The target was a bacterial regulatory protein assigned to the LacI family, and the binder was a helical miniprotein of 64 residues.

Target sequence: MSDWLTLLSQAVSASSRTKVAKELGVSRPSISLLLAGKYPGNTGRMAARIVERYARVVCPHTGKSVAPEHCRRLCGPVPTSSPAALRQWRACQACPNNPNANGKENAPCSPAKSPAP

Starting binder sequence: SMSMRARMRRELRADVRGLFQDFPGKVSKGEFRNIVFAHVEVDYSASFLPDAEAFVDEVFRENQ

Predicted structure:
């Protein structure tokens, strides 16, 4: 079973196919087909969406395994709650797991694709 | 009260309609039938294949 299918299976087991389908923006039967290896066509977009939402990553600053949703919250607005929260936020700004810092496609780094003006 | 089979048939109808929305207009009726039949194999039983075919026909009739 591929990595993203393992993640999908785990997410469904922890919740339900209905809830996971809502989170991914597809129908519940599509989740069933994905899990069974019978989803038609290219799964690349779905696989990427599943990895982004469900993959656990080890935070290099705390050593803890966290969900990407947790990283999105920590990398968001500058926290005002405590000095520890600020230190975590600051560390996240340089972190390779930061979804804001990595941007999807490194699109800013591909202006060589000749933006019109 | 509704029987288990009647409930499952209603759920299958909703499933077929949801699947149709996931594969917008690019699949032929035959291709979509195969997708729905795979779904029946995974989550239902072969006894629901006639219902599944009727629901495929229904969806394509409604969307021309």
């Amino acid at each position: 079973m591929s990595d993203w299918l393992t993640l999908l299976s785990q997410a469904v087991s922890a919740s339900s196919r209905t809830k996971v389908a809502k989170e991914l923006g597809v129908s519940r039967p599509s989740i069933s087909l994905l899990l069974a290896g019978k989803y038609p066509g290219n799964t690349g977009r779905m696989a990427a969406r599943i990895v982004e939402r469900y993959a656990r990553v080890v935070c290099p600053h705390t050593g803890k395994s966290v969900a990407p949703e947790h990283c999105r919250r920590l990398c968001g607005p500058v926290p005002t709650s405590s000095p520890a929260a600020l230190r975590q936020w600051r560390a996240c700004q340089a972190c390779p797991n930061n979804p804001n810092a990595n941007g999807k496609e490194n699109a800013p780094c591909s202006p060589a694709k000749s933006p019109a003006p | 009260s509704m029987s288990m089979r009647a409930r499952m048939r209603r759920e299958l109808r909703a499933d077929v309609r949801g699947l149709f929305q996931d594969f917008p207009g690019k699949v032929s009726k035959g291709e979509f039938r195969n997708i729905v039949f795979a779904h029946v194999e995974v989550d239902y039983s072969a006894s629901f294949l006639p219902d599944a075919e009727a629901f495929v026909d229904e969806v394509f009739r409604e969307n021309q």

The site on the target ran from Val26 to Pro40, with Arg17 alongside, and offered positive charges, serine hydroxyls and nonpolar surface. All structures and binding outcomes here came from computation, and none from measurement. Each step made one or two swaps in the binder and was compared with the working design, the best one up to then.

We begin with Leu19 to Tyr, in the binder's first helix, where the leucine rested against the target's Pro29 and Ser30. This was predicted to weaken binding greatly, and no reliable bound arrangement emerged. The aromatic ring was probably too bulky for the space.

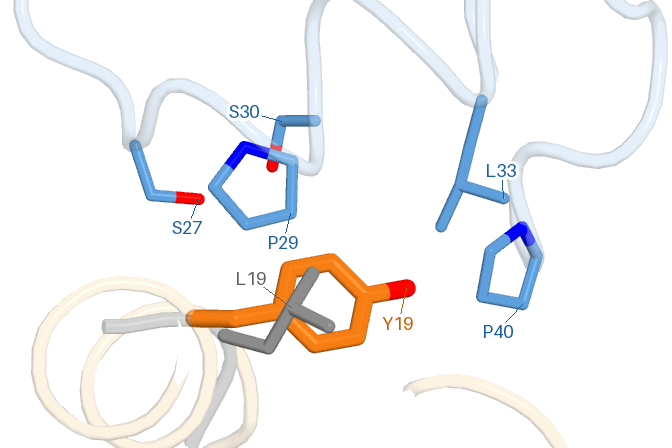
Leu19 to Tyr near the target's Pro29 and Ser30, with the old side chain gray, the new one orange and target residues blue. Only one of the repeated predictions is pictured each time, with dashes for its possible hydrogen bonds; the text counts only contacts that most of the models share.

The second step changed Ile35 to Glu, in the second helix, replacing a side chain that lay against the target's Pro40. Predicted binding weakened sharply, and the binder could not be placed with confidence. A carboxylate is costly to shield from water, and a proline ring likely offered nothing in return.

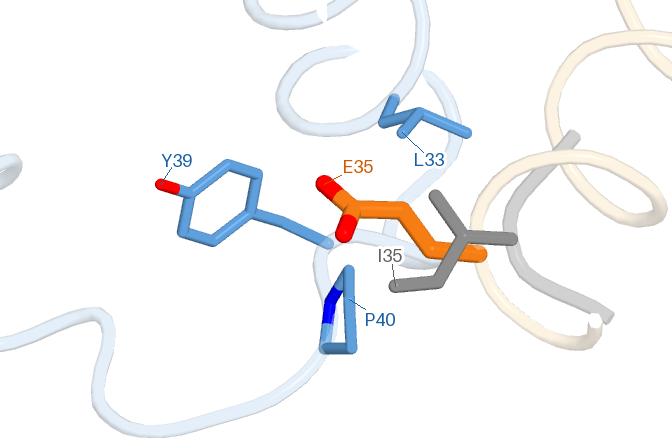
Ile35 to Glu beside the target's Leu33, Tyr39 and Pro40.

Next, Ile35 to Met came with Ala38 to Val, at positions touching the target's Pro40 and Lys38, respectively. The pair was predicted to weaken binding. Both new side chains kept those partners and reached the target's Leu33, and other contacts appeared, but the binder's Glu41 lost its salt bridge to Lys38 and its Val42 left the target's Ala36. The added bulk may have shifted the helix, though neither swap could be blamed individually.

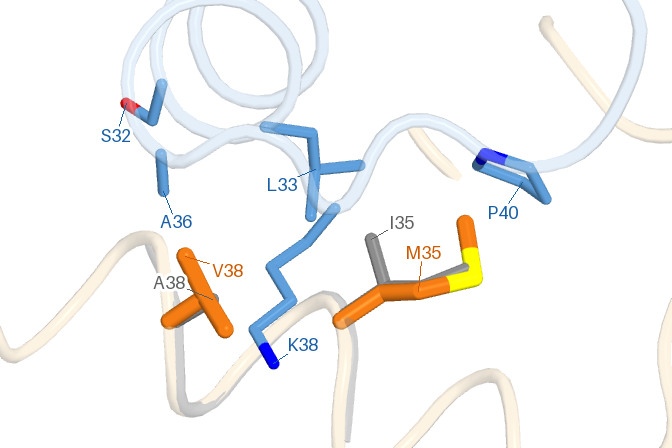
Ile35 to Met and Ala38 to Val near the target's Leu33, Lys38 and Pro40, with the old binder laid onto the new pose.

Still on the starting design, Leu19 to Ile revisited the contact with the target's Pro29 and Ser30. Weaker binding was predicted. Isoleucine held on to Pro29 but missed Ser30, suggesting that shape mattered here even between equally sized nonpolar residues.

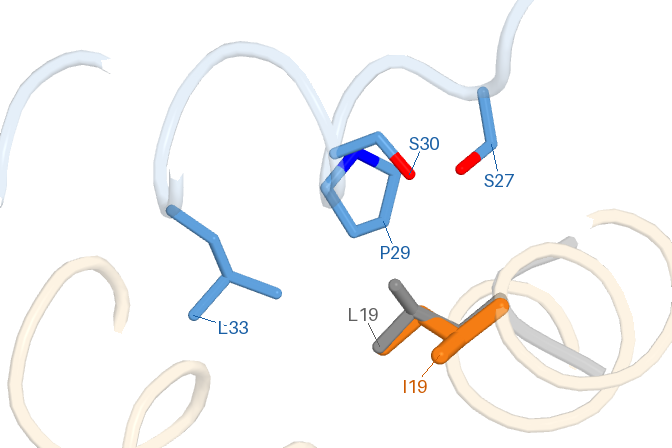
Leu19 to Ile near the target's Pro29 and Ser30.

Leu49 to Tyr altered a third-helix position with no lasting target contact. Predicted binding stayed about level. Tyrosine found no partner either, and the swap was left behind.

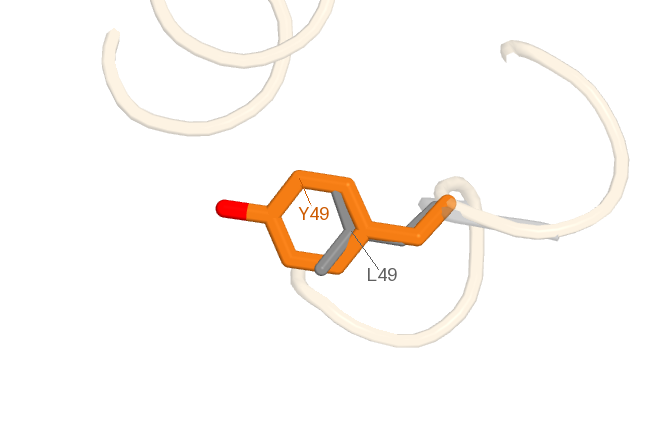
Leu49 to Tyr, with no target residue close enough to draw.

Then came Asp22 to Asn, in the first helix. The aspartate nestled against the target's Val26 and Ser27, hydrogen bonding to the Ser27 backbone and to both Ser27 and Ser30. The swap was predicted to weaken binding severely, leaving no dependable model of the complex. Asparagine is nearly the same size, but it drops the charge and trades an acceptor oxygen for a donor group, which probably disrupted that network.

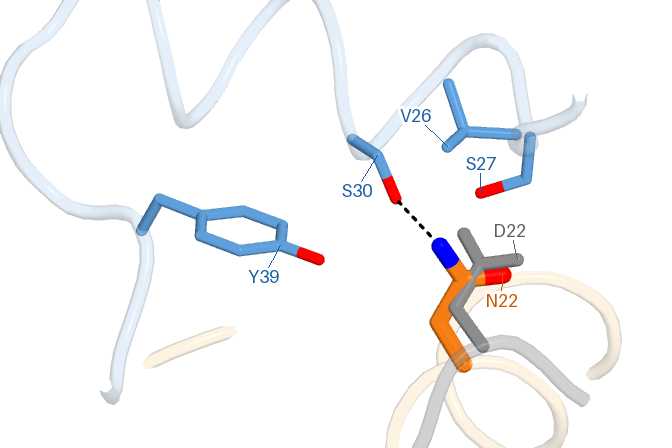
Asp22 to Asn among the target's Val26, Ser27 and Ser30.

The following step paired His39 to Ala with Glu53 to Lys. The histidine, in the second helix, leaned on the target's Pro29, while the glutamate, in the third, had no regular partner there. Together they were predicted to strengthen binding greatly, and this became the working design.

Ala39 now touched the target's Leu33, while Lys53 stayed clear of the interface. The binder's Val42 gained contact with the target's Ser32, and the target's Arg28 gained a hydrogen bond from the binder's Tyr44 while losing its salt bridge to Asp43. A smaller residue may have let the helix settle more snugly, although a contribution from Lys53 could not be excluded.

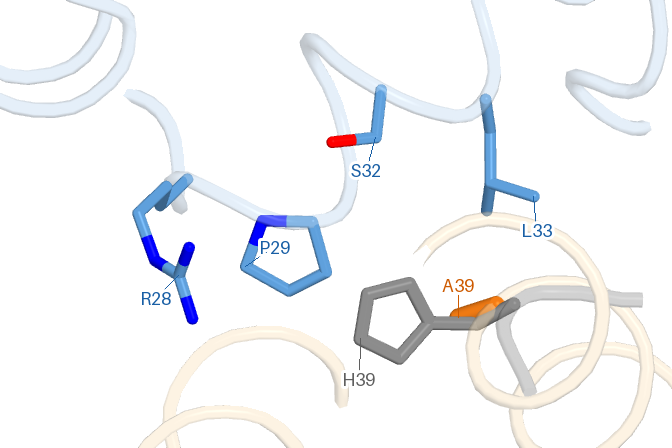
His39 to Ala near the target's Arg28, Pro29, Ser32 and Leu33.

On that new background, Glu11 to Gln was combined with Phe37 to Lys. Glu11, in the first helix, formed a salt bridge with the target's Arg28, whereas Phe37 made no sustained target contact. Binding was predicted to change little, and neither swap was kept. Gln11 only grazed Arg28, and Lys37 found no partner. The bridge seemed dispensable, perhaps because the binder's Asp15 also paired with that arginine.

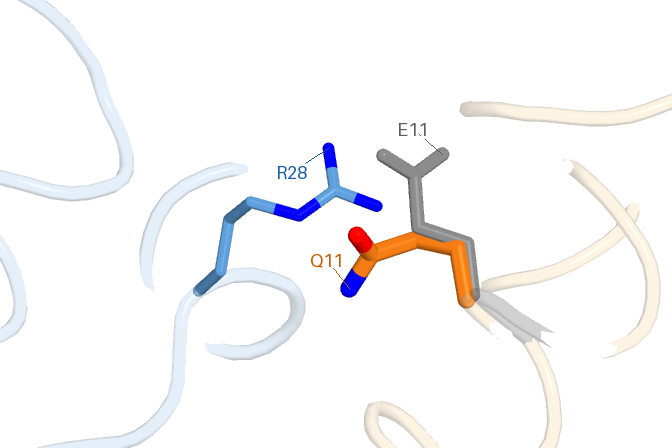
Glu11 to Gln beside the target's Arg28.

Asp15 to Phe and Ile35 to Asp followed. Besides its bridge to Arg28, Asp15 pressed against the target's Pro29, and Ile35 covered its Pro40. A large weakening of binding was predicted, with no trustworthy placement of the binder. Either mismatch might have sufficed: an arginine lost a charged partner, and a proline was again offered an acid.

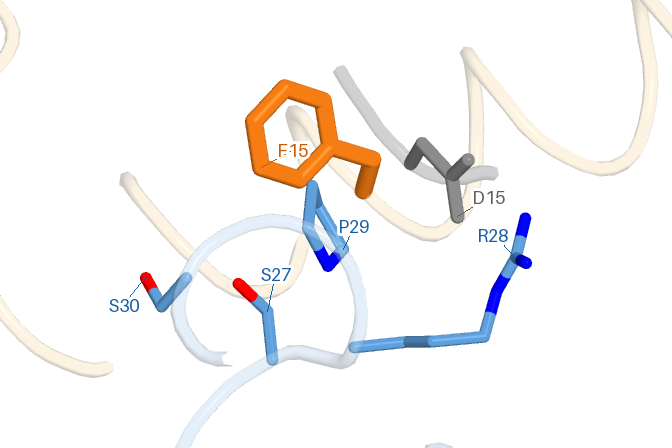
Asp15 to Phe near the target's Arg28 and Pro29, with the variant laid onto the earlier design's pose.

Another step joined Ala39 to His, where alanine met the target's Leu33, with Ala46 to Pro, off the interface in the third helix. This was predicted to weaken binding. Histidine returned to the target's Pro29, Pro46 made no steady contact, and the contacts recently gained by the binder's Val42 and Tyr44 disappeared. That reversal supported a preference for a small residue at 39, though proline could also have disturbed its helix.

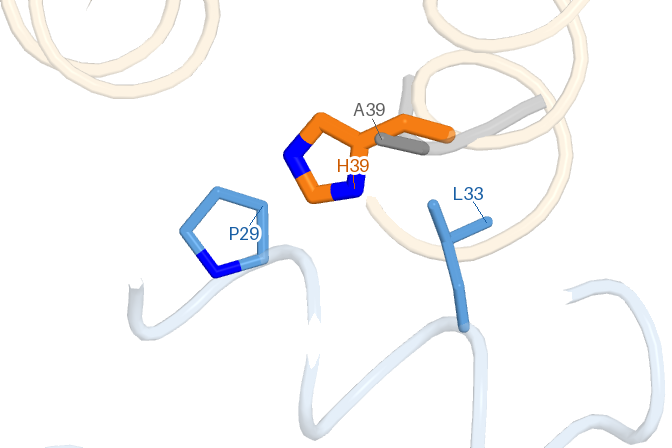
Ala39 to His near the target's Pro29 and Leu33.

Pro24 to Lys changed a binder loop residue that had no persistent contact with the target. It was predicted to strengthen binding, so Lys24 joined Ala39 and Lys53 in the working design. Lysine made no lasting contact either, leaving the gain unexplained by the interface. A more flexible loop was one possibility.

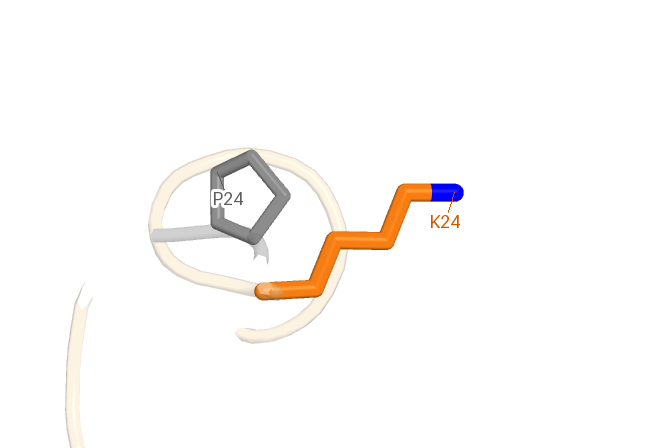
Pro24 to Lys, with no target residue near enough to show.

Next door, Phe23 to Met replaced a ring that lay against the target's Tyr39 and Pro40. Predicted binding weakened. Methionine reached both partners, but the binder's Val42 lost a contact with the target's Lys38. A flat, rigid ring probably supported this patch better than a flexible chain did.

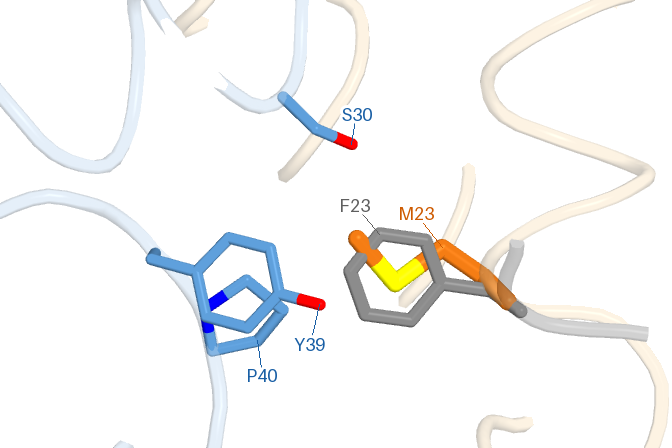
Phe23 to Met beside the target's Tyr39 and Pro40.

Gly18 to Ala added a methyl group where the first helix just brushed the target's Ser27. The prediction was for essentially unchanged binding. Alanine's contact was equally faint, so it apparently fitted without contributing, and glycine stayed.

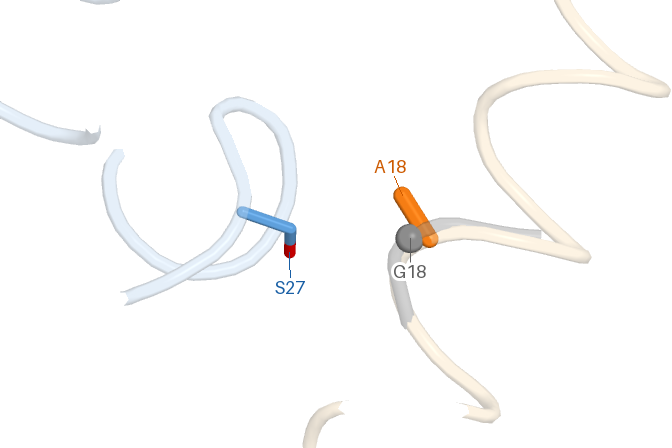
Gly18 to Ala beside the target's Ser27.

Met8 to Lys, at a first-helix position without a steady target partner, was tried with Ala39 to Thr, at the contact with the target's Leu33. Binding was predicted to remain much the same, and the pair was not adopted. Lys8 stayed off the interface, and Thr39 skimmed the target's Pro29 and Leu33. Threonine seemed small enough to be accommodated.

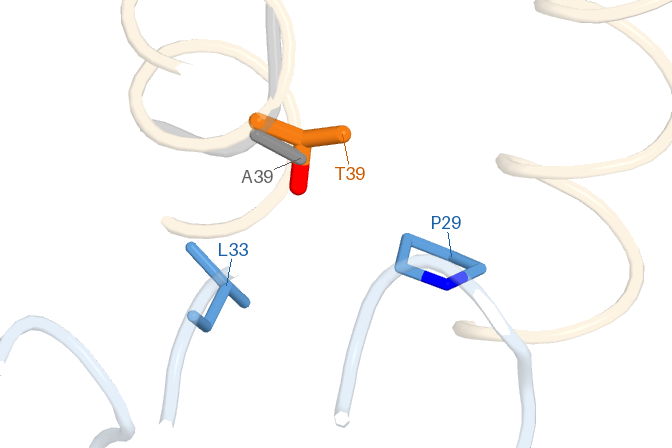
Ala39 to Thr near the target's Pro29 and Leu33.

Gly18 to Ile returned to the glancing contact with the target's Ser27. This swap was predicted to weaken binding markedly, even though isoleucine made fuller contact with Ser27 and reached Pro29. A gap that accepted a methyl group was probably crowded by a larger, branched side chain.

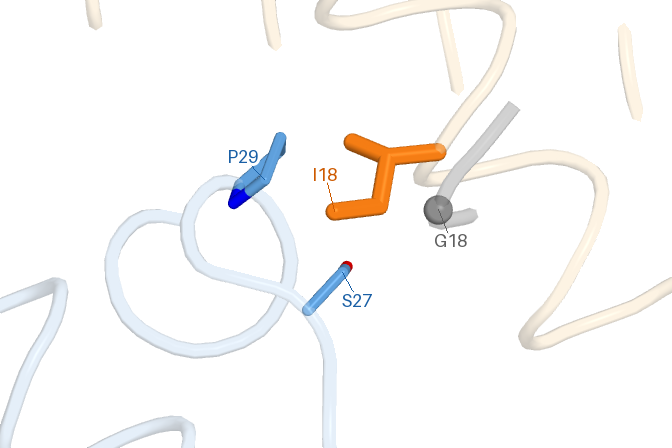
Gly18 to Ile beside the target's Ser27 and Pro29.

Leu19 to Ser was then coupled with Asp22 to His. At this point the leucine touched the target's Pro29, and the aspartate still hydrogen bonded to its Ser27 and Ser30. Predicted binding became far weaker, and no convincing complex formed. Losing a nonpolar contact and losing the carboxylate were both plausible causes, and the step could not separate them.

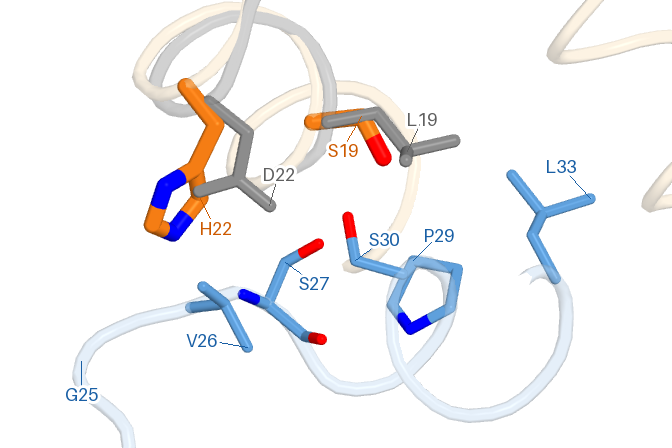
Leu19 to Ser and Asp22 to His near the target's Ser27, Pro29 and Ser30, with the variant laid onto the earlier design's pose.

Ala38 to Lys lengthened a second-helix residue that by now only grazed the target's Leu33. No appreciable change in binding was predicted, and alanine was retained. The new lysine lightly touched Leu33 and the target's own Lys38, and perhaps could turn its charge toward water.

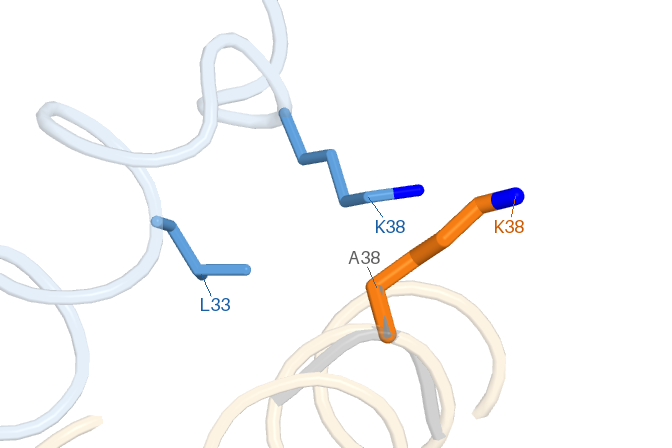
Ala38 to Lys near the target's Leu33 and Lys38.

Asp15 to Leu came with Glu41 to Ala. The aspartate bridged to the target's Arg28 and touched its Pro29, while the glutamate bridged to its Lys38. The pair was predicted to weaken binding drastically, and the binder's position became uncertain. Removing charged partners from both helices was the likely cause, though the share of each was unknown.

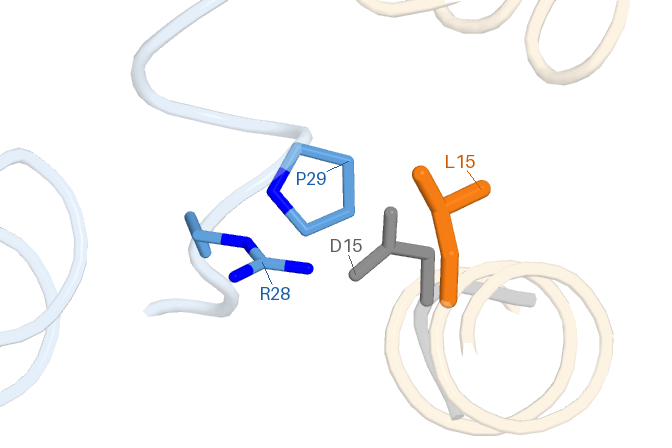
Asp15 to Leu beside the target's Arg28 and Pro29.

The best design overall therefore carried His39 to Ala, Glu53 to Lys and Pro24 to Lys. It was predicted to strengthen binding greatly over the start, with a confidently modelled interface.

Final binder sequence: SMSMRARMRRELRADVRGLFQDFKGKVSKGEFRNIVFAAVEVDYSASFLPDAKAFVDEVFRENQ

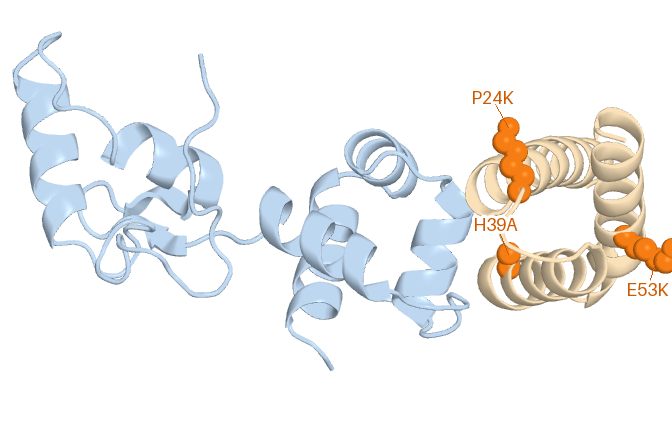
The final complex, with the target pale blue, the binder pale orange and side chains that differ from the start as orange spheres.

So what did this target want? The predictions favored a binder with Asp22 accepting hydrogen bonds from the target's Ser27 and Ser30, and with well-fitted nonpolar side chains: Leu19 on Pro29, Phe23 on Tyr39 and Pro40, and Ile35 on Pro40. The binder's Val42, never varied, lay against the target's Ser32, Ala36 and Lys38.

The favored design also set acids opposite the target's positive charges, with Asp15 at Arg28, Glu41 at Lys38 and Asp43 at Arg17. Asp15 and Glu41 were changed only in double swaps and Asp43 was never changed, so their individual importance stayed uncertain, while Glu11 appeared optional.

Elsewhere, the predictions favored small side chains, glycine or alanine at binder position 18 and alanine or threonine at 39, along with lysine over proline in the loop at 24. They argued against bulk at 18, an aromatic ring or altered branching at 19, an acid at 35, and giving up the carboxylate at 22, even for its closest neutral relative.